The target is a type II toxin-antitoxin system RelE/ParE family toxin from Bacillota.

Target sequence: MLFVIEYYTENGICPVFDFIKDQSPKEQAKILREIDLLEEFGLSLGLPHIKKIQGYEDLWELRIKHSSNNFRIFYFCYTGGRFVLLHGIRKTTGKTPSKDLKIADKRRIKYLERSD

Starting antibody Fv, numbered sequentially along each chain: VH: EVQLVESGGGLVQPGGSLRLSCAASGFTLSNRLINWVRQAPGKGLEWVGEIISIGYSITTHYAESVKGRFTISRDDSKNSLYLQMNSLKTEDTAVYYCARLSSGGSYDPDTDEQYKPWGQGTTVTVSS VL: DIVMTQTPLSLSVTPGQPASISCKSSQSLDPNGGNIDLNWVLQKPGQSPQRLIYEVSNRFSGVPDRFSGSGSGTDFTLKISRVEAEDVGVYYCMQLDLPTTFGQGTKLEIK

In silico complex, binder last:
Amino acid sequence: MLFVIEYYTENGICPVFDFIKDQSPKEQAKILREIDLLEEFGLSLGLPHIKKIQGYEDLWELRIKHSSNNFRIFYFCYTGGRFVLLHGIRKTTGKTPSKDLKIADKRRIKYLERSD
Amino acid sequence: EVQLVESGGGLVQPGGSLRLSCAASGFTLSNRLINWVRQAPGKGLEWVGEIISIGYSITTHYAESVKGRFTISRDDSKNSLYLQMNSLKTEDTAVYYCARLSSGGSYDPDTDEQYKPWGQGTTVTVSS
Amino acid sequence: DIVMTQTPLSLSVTPGQPASISCKSSQSLDPNGGNIDLNWVLQKPGQSPQRLIYEVSNRFSGVPDRFSGSGSGTDFTLKISRVEAEDVGVYYCMQLDLPTTFGQGTKLEIK
């Protein structure tokens, strides 16, 4: 059974679409292939593809690597087998910046407020 | 229920044109990577091209053997992709598939035969 | 373009016996480590291709556990631990980095 992938949208703007469109064609293809895997397998996809973010109630990262480039798409699990893609980054070094996690979490909270 | 169905194949003379269709059901095309793959009679699989869709943004790529002659497009009103083939050659004779090569489709045993990331194919014959 | 070379091109196997198919790429598929977009598909007689393995070693849902994939760099292998009659067909490896390229295929037959 396929899960549902939803792209967070606010005021007609989809940040994850904008993020993907900024990448090279090979990188765009790799990101979309990994999102297809998330759609098919959900959380059973496991490491190294997904990781739960510590310190947040319900925040996950989809981990994408193409050549030496690393990407993260932050998402959360909504009811009905729905994964909502919140924020994307190109990871240059080390730990994910806390500002990006806060952006993702803020969008998660906004999504829940609109959907409840 | 999730599937791709190709159509529009047929017999055409060298130099002619043909448009193949790939109808998607059970999912939308707006955030997908879809490939066209062909298989000449008695031969292996050959990649023809792809369409990368990110919302309304479309990017296409083609194998060198078809570049400049083939064009992939998307029609959201019919939830379909098209492969426009111009200046056809006898070497283009093949079964043409549209496919989700990376993943997609269902693993559910109850719907396994209905969830096919590859379509059934449509046959193009280029012959004088 | 990355050339994918399969060996053997044909196998004839007694049911219950193992089978092994090699796939070699003309250049490393993991030059900096990480995920390798190397997949395996099976085309049964008269059918469209069907999925077996993604990213070297992961079975798609519904694929029997007698199928296993392995490899790194330029060398990849698909193994079938015990061949069954339903496994007959042509096996292709493919790499998905642009442009997508396929191996030549390996025809598996039952003795």

All structures and outcomes below are computed predictions, unverified by experiment.

## Mutant 1: heavy G55I

G55I, in CDR-H2, was predicted to weaken binding. Heavy Gly55 had only grazed target Phe17. Isoleucine packed against that ring, but heavy Leu33 lost its contact with target Arg33. A branched side chain may have strained a loop that suited glycine, outweighing the new hydrophobic contact. The starting design remained the current lead.

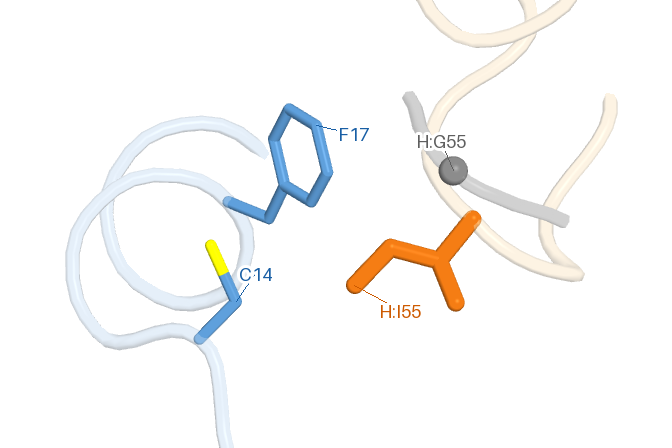
Heavy G55I near target Cys14 and Phe17, with the old side chain in gray, the new one in orange and target residues in blue. Throughout, dashed lines are the polar contacts of just the one model drawn; the description keeps to bonds found in a majority of the models.

## Mutant 2: heavy S106G

The CDR-H3 mutation S106G was expected to help, and it became part of the current lead. Heavy Ser106 had brushed target Met1, while glycine made no lasting contact, so the contacts did not explain the gain. One possibility is that glycine's flexible backbone let the loop settle more comfortably.

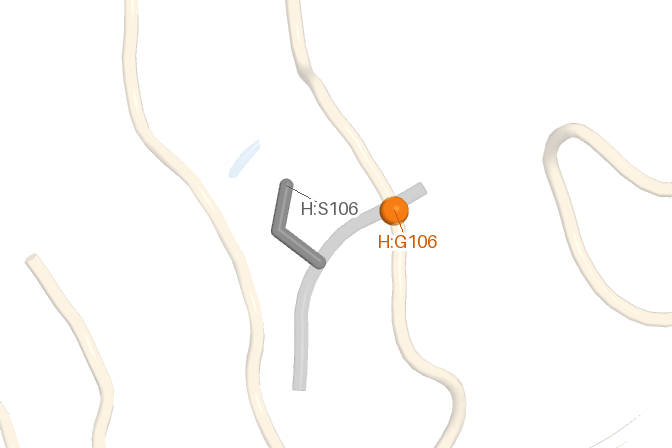
Heavy S106G, with the old binder laid onto the new pose and no target residue near enough to draw.

## Mutant 3: heavy E113V + light Y54L

Together, E113V in CDR-H3 and Y54L in the light framework were predicted to be harmless but brought no gain, and neither was kept. Heavy position 113 had no steady hold on the target with either side chain. Light Leu54 rested against target Leu37 and Phe41 as the tyrosine had, and light Asn35 gained a hydrogen bond to target His49. This hydrophobic patch seemed to accept a nonaromatic partner, at least in this pairing.

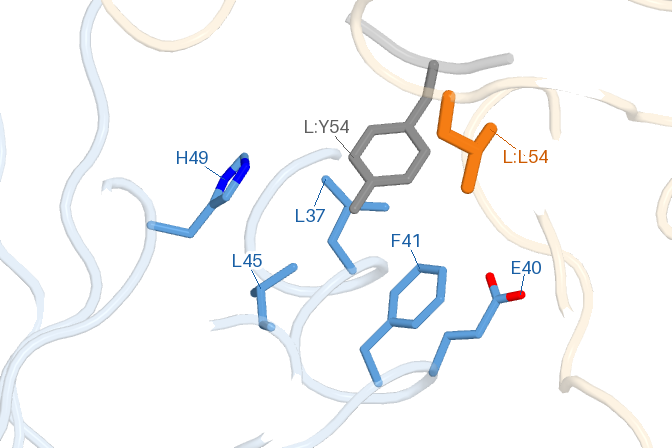
Light Y54L with target Leu37, Glu40, Phe41, Leu45 and His49.

## Mutant 4: light N35Y

Placing a tyrosine in CDR-L1 with N35Y was expected to hurt. Light Asn35 had sat loosely beside target Lys30, Glu34, His49 and Lys65. The tyrosine lay against target Pro48 and His49 and hydrogen-bonded to the Pro48 backbone, while heavy Tyr115 lost its packing on target Leu2. Despite its new contacts, the bulky ring may have fitted these charged surroundings poorly. The mutation was dropped.

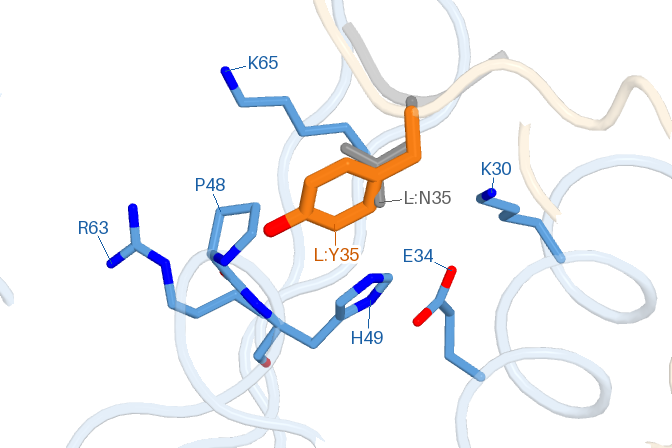
Light N35Y among target Lys30, Glu34, Pro48, His49, Arg63 and Lys65.

## Mutant 5: heavy Y115S

Y115S, in CDR-H3, was predicted to strengthen binding and joined S106G in the current lead. Heavy Tyr115 had leaned on target Leu2, whereas serine made no stable contact. The ring perhaps cost more to accommodate than its packing returned. This also suggested that losing the same contact was not what had hurt mutant 4.

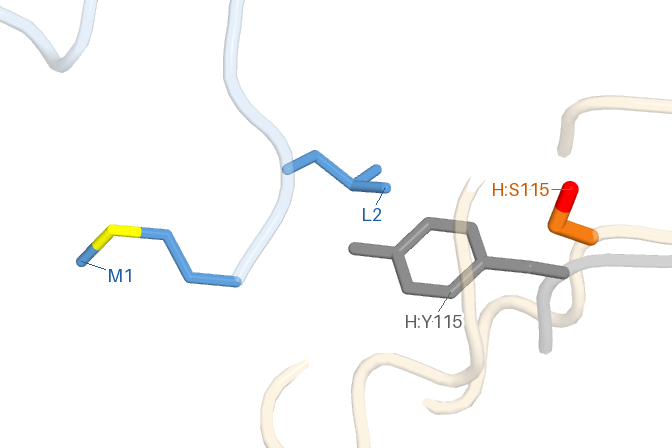
Heavy Y115S beside target Met1 and Leu2.

## Mutant 6: heavy S53K

The CDR-H2 change S53K was predicted to be harmful and was set aside. Heavy Ser53 had just reached target Leu32, and lysine found no steady partner. So small a change in contacts explained little, although a positive charge near an interface can be costly if it sheds water without gaining a salt bridge.

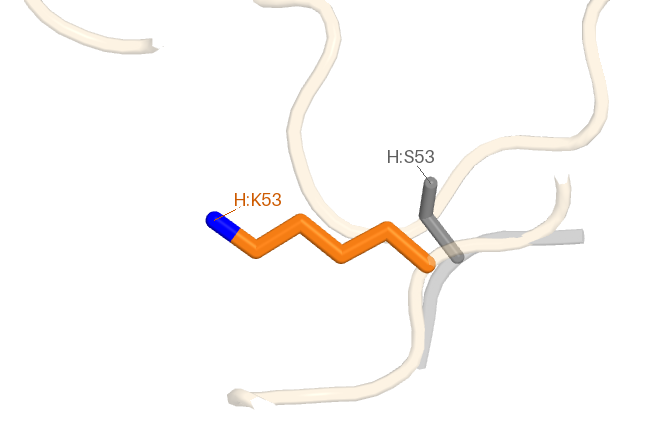
Heavy S53K, with no target residue close enough to show.

## Mutant 7: light Y54I + R59Y

Combining Y54I in the light framework with R59Y in CDR-L2 was predicted to weaken binding, so the current lead stood. Light Ile54 still covered target Leu37 and Phe41, and light position 59 only skimmed Phe41 before and after. Light Phe60 gained packing against target Glu40 and Phe41. However, light Glu55 lost its hydrogen bond to target His49, and heavy His61 came off target Pro25. Neither mutation was tested alone, so the harm could not be assigned to one.

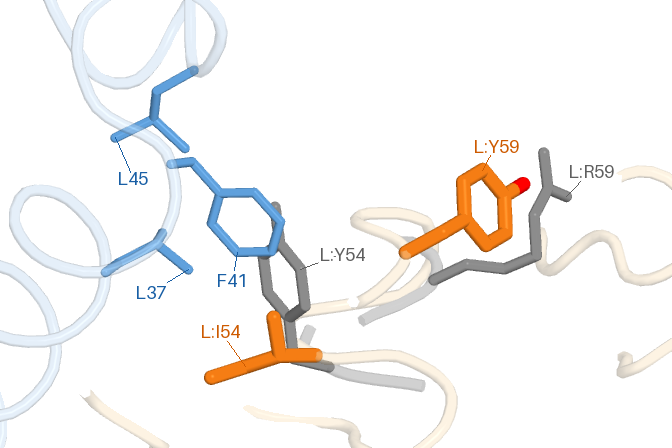
Light Y54I + R59Y with target Leu37, Phe41 and Leu45.

## Mutant 8: heavy R32K + S103G

Pairing R32K in CDR-H1 with S103G in CDR-H3 was predicted to be helpful, and both were carried forward. Heavy Arg32 had formed salt bridges with target Asp36 and Glu39, and lysine kept only the Glu39 bridge. Heavy Ser103 had packed on target Asp36 and hydrogen-bonded to its backbone and to Glu40, whereas glycine made only glancing contact.

The neighbors took over. Heavy Ser102 gained a hydrogen bond to the backbone of target Arg33, and the heavy Gly104 backbone bonded to the target's Asp36 backbone and to Glu40. A more flexible CDR-H3 may have fitted this helix better, though the two mutations' contributions could not be separated.

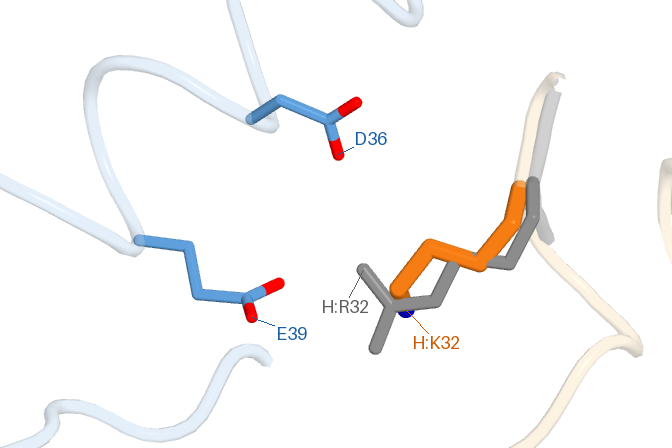
Heavy R32K with target Asp36 and Glu39.

## Mutant 9: heavy G104Y

At the next CDR-H3 position, G104Y was expected to hurt and was not kept. Heavy Tyr104 retained the backbone hydrogen bond to target Glu40 but lost the one to Asp36. Heavy Ser102 switched its bond from the target's Arg33 backbone to Asp36, and heavy Lys32 lost its salt bridge with target Glu39. The ring probably disturbed a close approach to the helix that glycine had allowed.

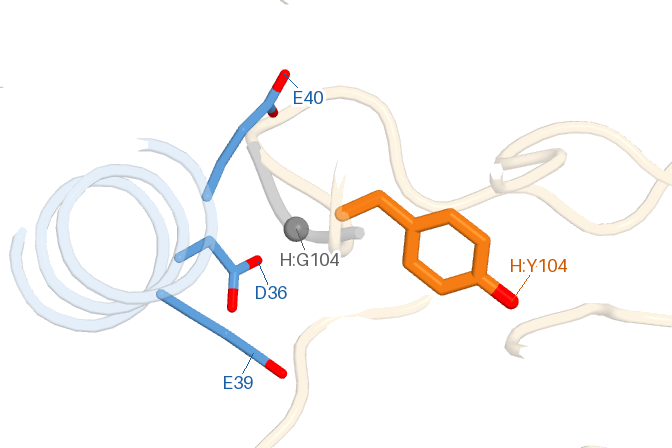
Heavy G104Y beside target Asp36, Glu39 and Glu40.

## Mutant 10: light G34A

Predicted binding was essentially unchanged by G34A in CDR-L1. Light Gly34 had lightly touched target Lys65, and alanine packed against it. A methyl group on a flexible lysine apparently added little, and the current lead kept its glycine.

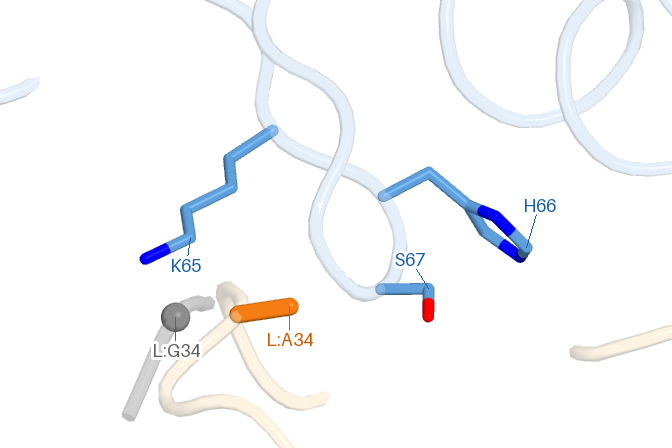
Light G34A near target Lys65, His66 and Ser67.

## Mutant 11: light G34D

G34D, at the same site, was expected to neither help nor hurt. Light Asp34 turned glycine's faint contact with target Lys65 into packing, and the light Asn35 backbone gained a hydrogen bond to target Lys30. The aspartate formed no salt bridge, which may be why the opposite charges brought no benefit. It was not adopted.

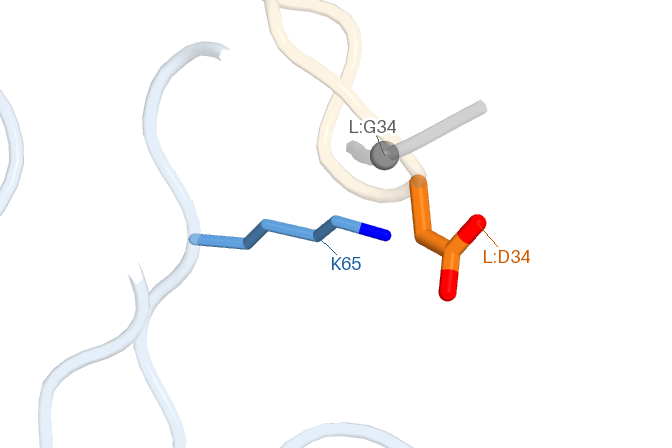
Light G34D next to target Lys65.

## Mutant 12: heavy S53Q

Back in CDR-H2, S53Q was predicted to be neutral, leaving the current lead in place. Like serine, heavy Gln53 scarcely reached target Leu32. Heavy Ile52 gained packing on target Ala29, and the heavy Gly105 backbone bonded to target Glu39. Meanwhile, heavy Lys32 lost its bridge to that glutamate and heavy His61 left target Pro25. These changes may have canceled out. Since glutamine was tolerated, lysine's earlier penalty more likely reflected charge than size alone.

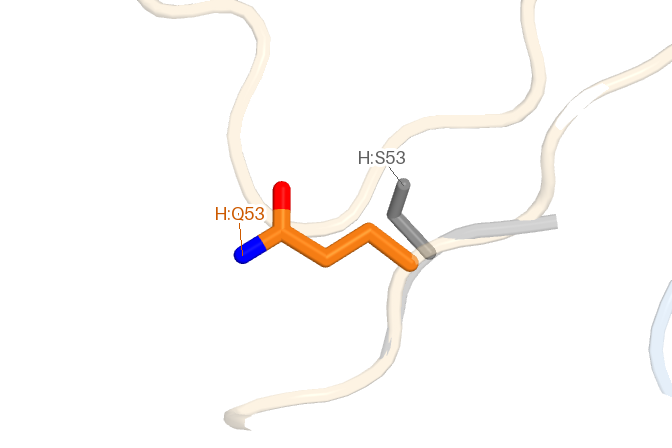
Heavy S53Q, with no target residue within drawing range.

## Mutant 13: light N32D

The CDR-L1 mutation N32D was expected to make little difference and was not retained. Light Asn32 had hydrogen-bonded to target Ser67 and, through its backbone, to Lys65, while packing on Ser67 and Ser68. Aspartate kept only faint contact with target Lys65 and Ser67. Giving up so much at no clear cost suggested that these loop contacts contributed little.

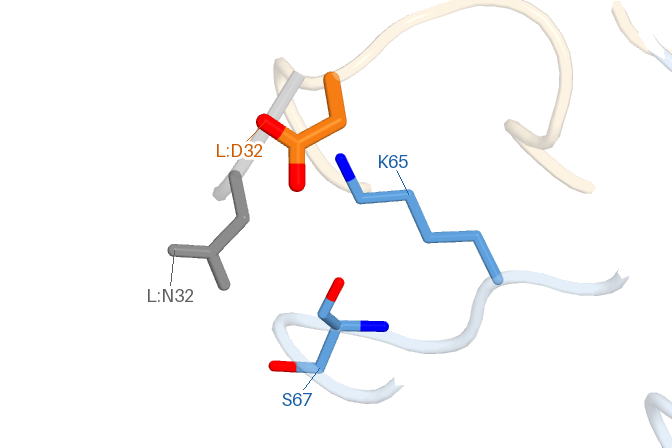
Light N32D near target Lys65 and Ser67, with the old binder laid onto the new pose.

## Mutant 14: heavy G55N + G104Y

Replacing glycines in CDR-H2 and CDR-H3 with G55N + G104Y was predicted to be harmful, and both were discarded. Heavy Asn55 packed on target Phe17, which glycine had only grazed. Heavy Tyr104 lay against target Glu39 and Glu40 but gave up the backbone hydrogen bonds to Asp36 and Glu40. As in mutant 9, heavy Lys32 lost its salt bridge and heavy Ser102 changed partners. G104Y had been unfavorable alone and could account for the result, leaving the effect of G55N unresolved.

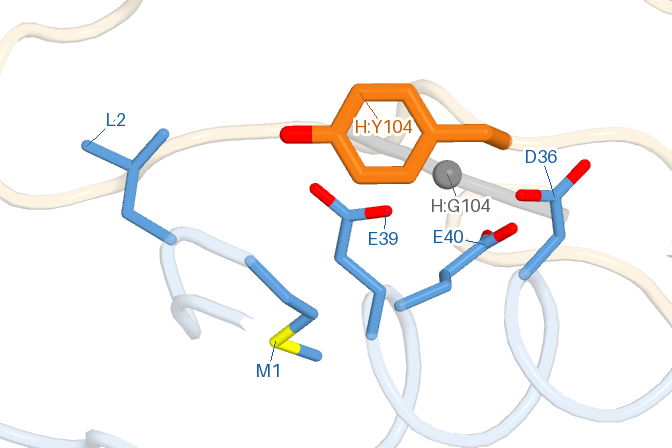
Heavy G104Y with target Met1, Leu2, Asp36, Glu39 and Glu40.

## Mutant 15: heavy D108K

Reversing a CDR-H3 charge with D108K left predicted binding about the same, and the current lead was unchanged. Heavy Asp108 had brushed target Met1, and lysine brushed Leu2 instead. Heavy Tyr107 gained a backbone-to-backbone hydrogen bond with target Met1. With no salt bridge at stake, charge seemed to matter little here.

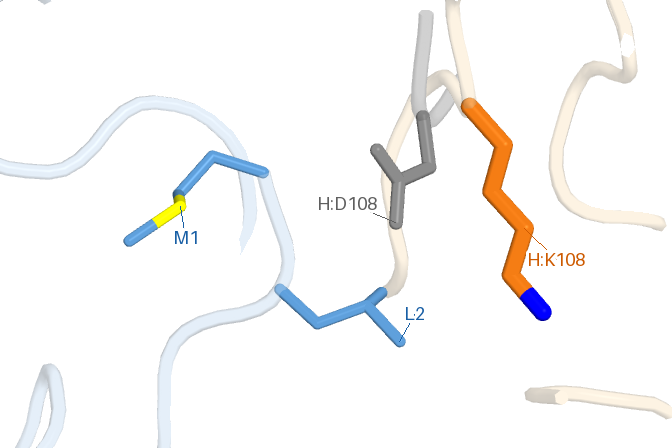
Heavy D108K near target Met1 and Leu2.

## What this target wants from a binder

The best design was mutant 8, carrying heavy R32K + S103G + S106G + Y115S and the starting light chain. It was predicted to bind far better than the start, and its interface was modeled with confidence.

Final sequence: VH: EVQLVESGGGLVQPGGSLRLSCAASGFTLSNKLINWVRQAPGKGLEWVGEIISIGYSITTHYAESVKGRFTISRDDSKNSLYLQMNSLKTEDTAVYYCARLSGGGGYDPDTDEQSKPWGQGTTVTVSS VL: DIVMTQTPLSLSVTPGQPASISCKSSQSLDPNGGNIDLNWVLQKPGQSPQRLIYEVSNRFSGVPDRFSGSGSGTDFTLKISRVEAEDVGVYYCMQLDLPTTFGQGTKLEIK

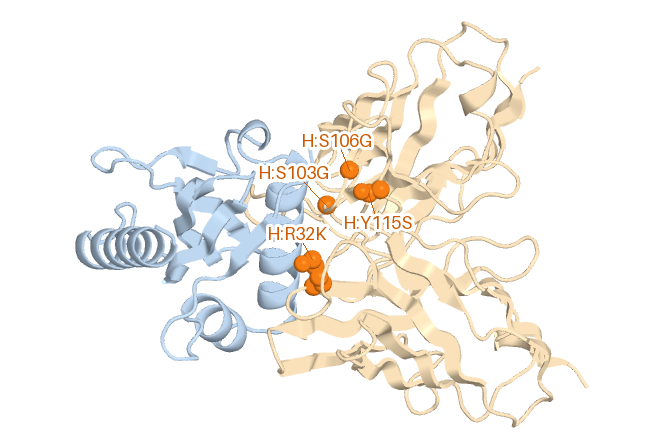
The final complex, with the target in pale blue, the binder in pale orange and side chains that differ from the start as orange spheres.

The predictions favored a binder with charges matched to the target's. Heavy Lys32, heavy Arg100 and light Arg51 met the acidic patch of target Asp36, Glu39 and Glu40. Light Asp37, Glu55 and Asp97 met the basic patch of target Lys26, Lys30 and Arg33. Hydrophobic side chains supplied packing: heavy Ile54 on target Phe17 and Ile20, heavy Leu33 on target Ala29 and Leu32, and light Tyr54 on target Leu37 and Phe41. Most of these positions were never varied, so their importance was inferred from the modeled contacts.

In CDR-H3, the predictions favored small residues, with glycine at heavy 104 and 106, serine at 115, and glycine at 103 when paired with Lys32. That loop held the target helix through hydrogen bonds from heavy Ser102 and the Gly104 backbone. They disfavored isoleucine at heavy 55, lysine at heavy 53, tyrosine at heavy 104 or light 35, and light Y54I + R59Y. Extra packing from a larger side chain was a poor guide to predicted binding, and every step that helped made side chains smaller.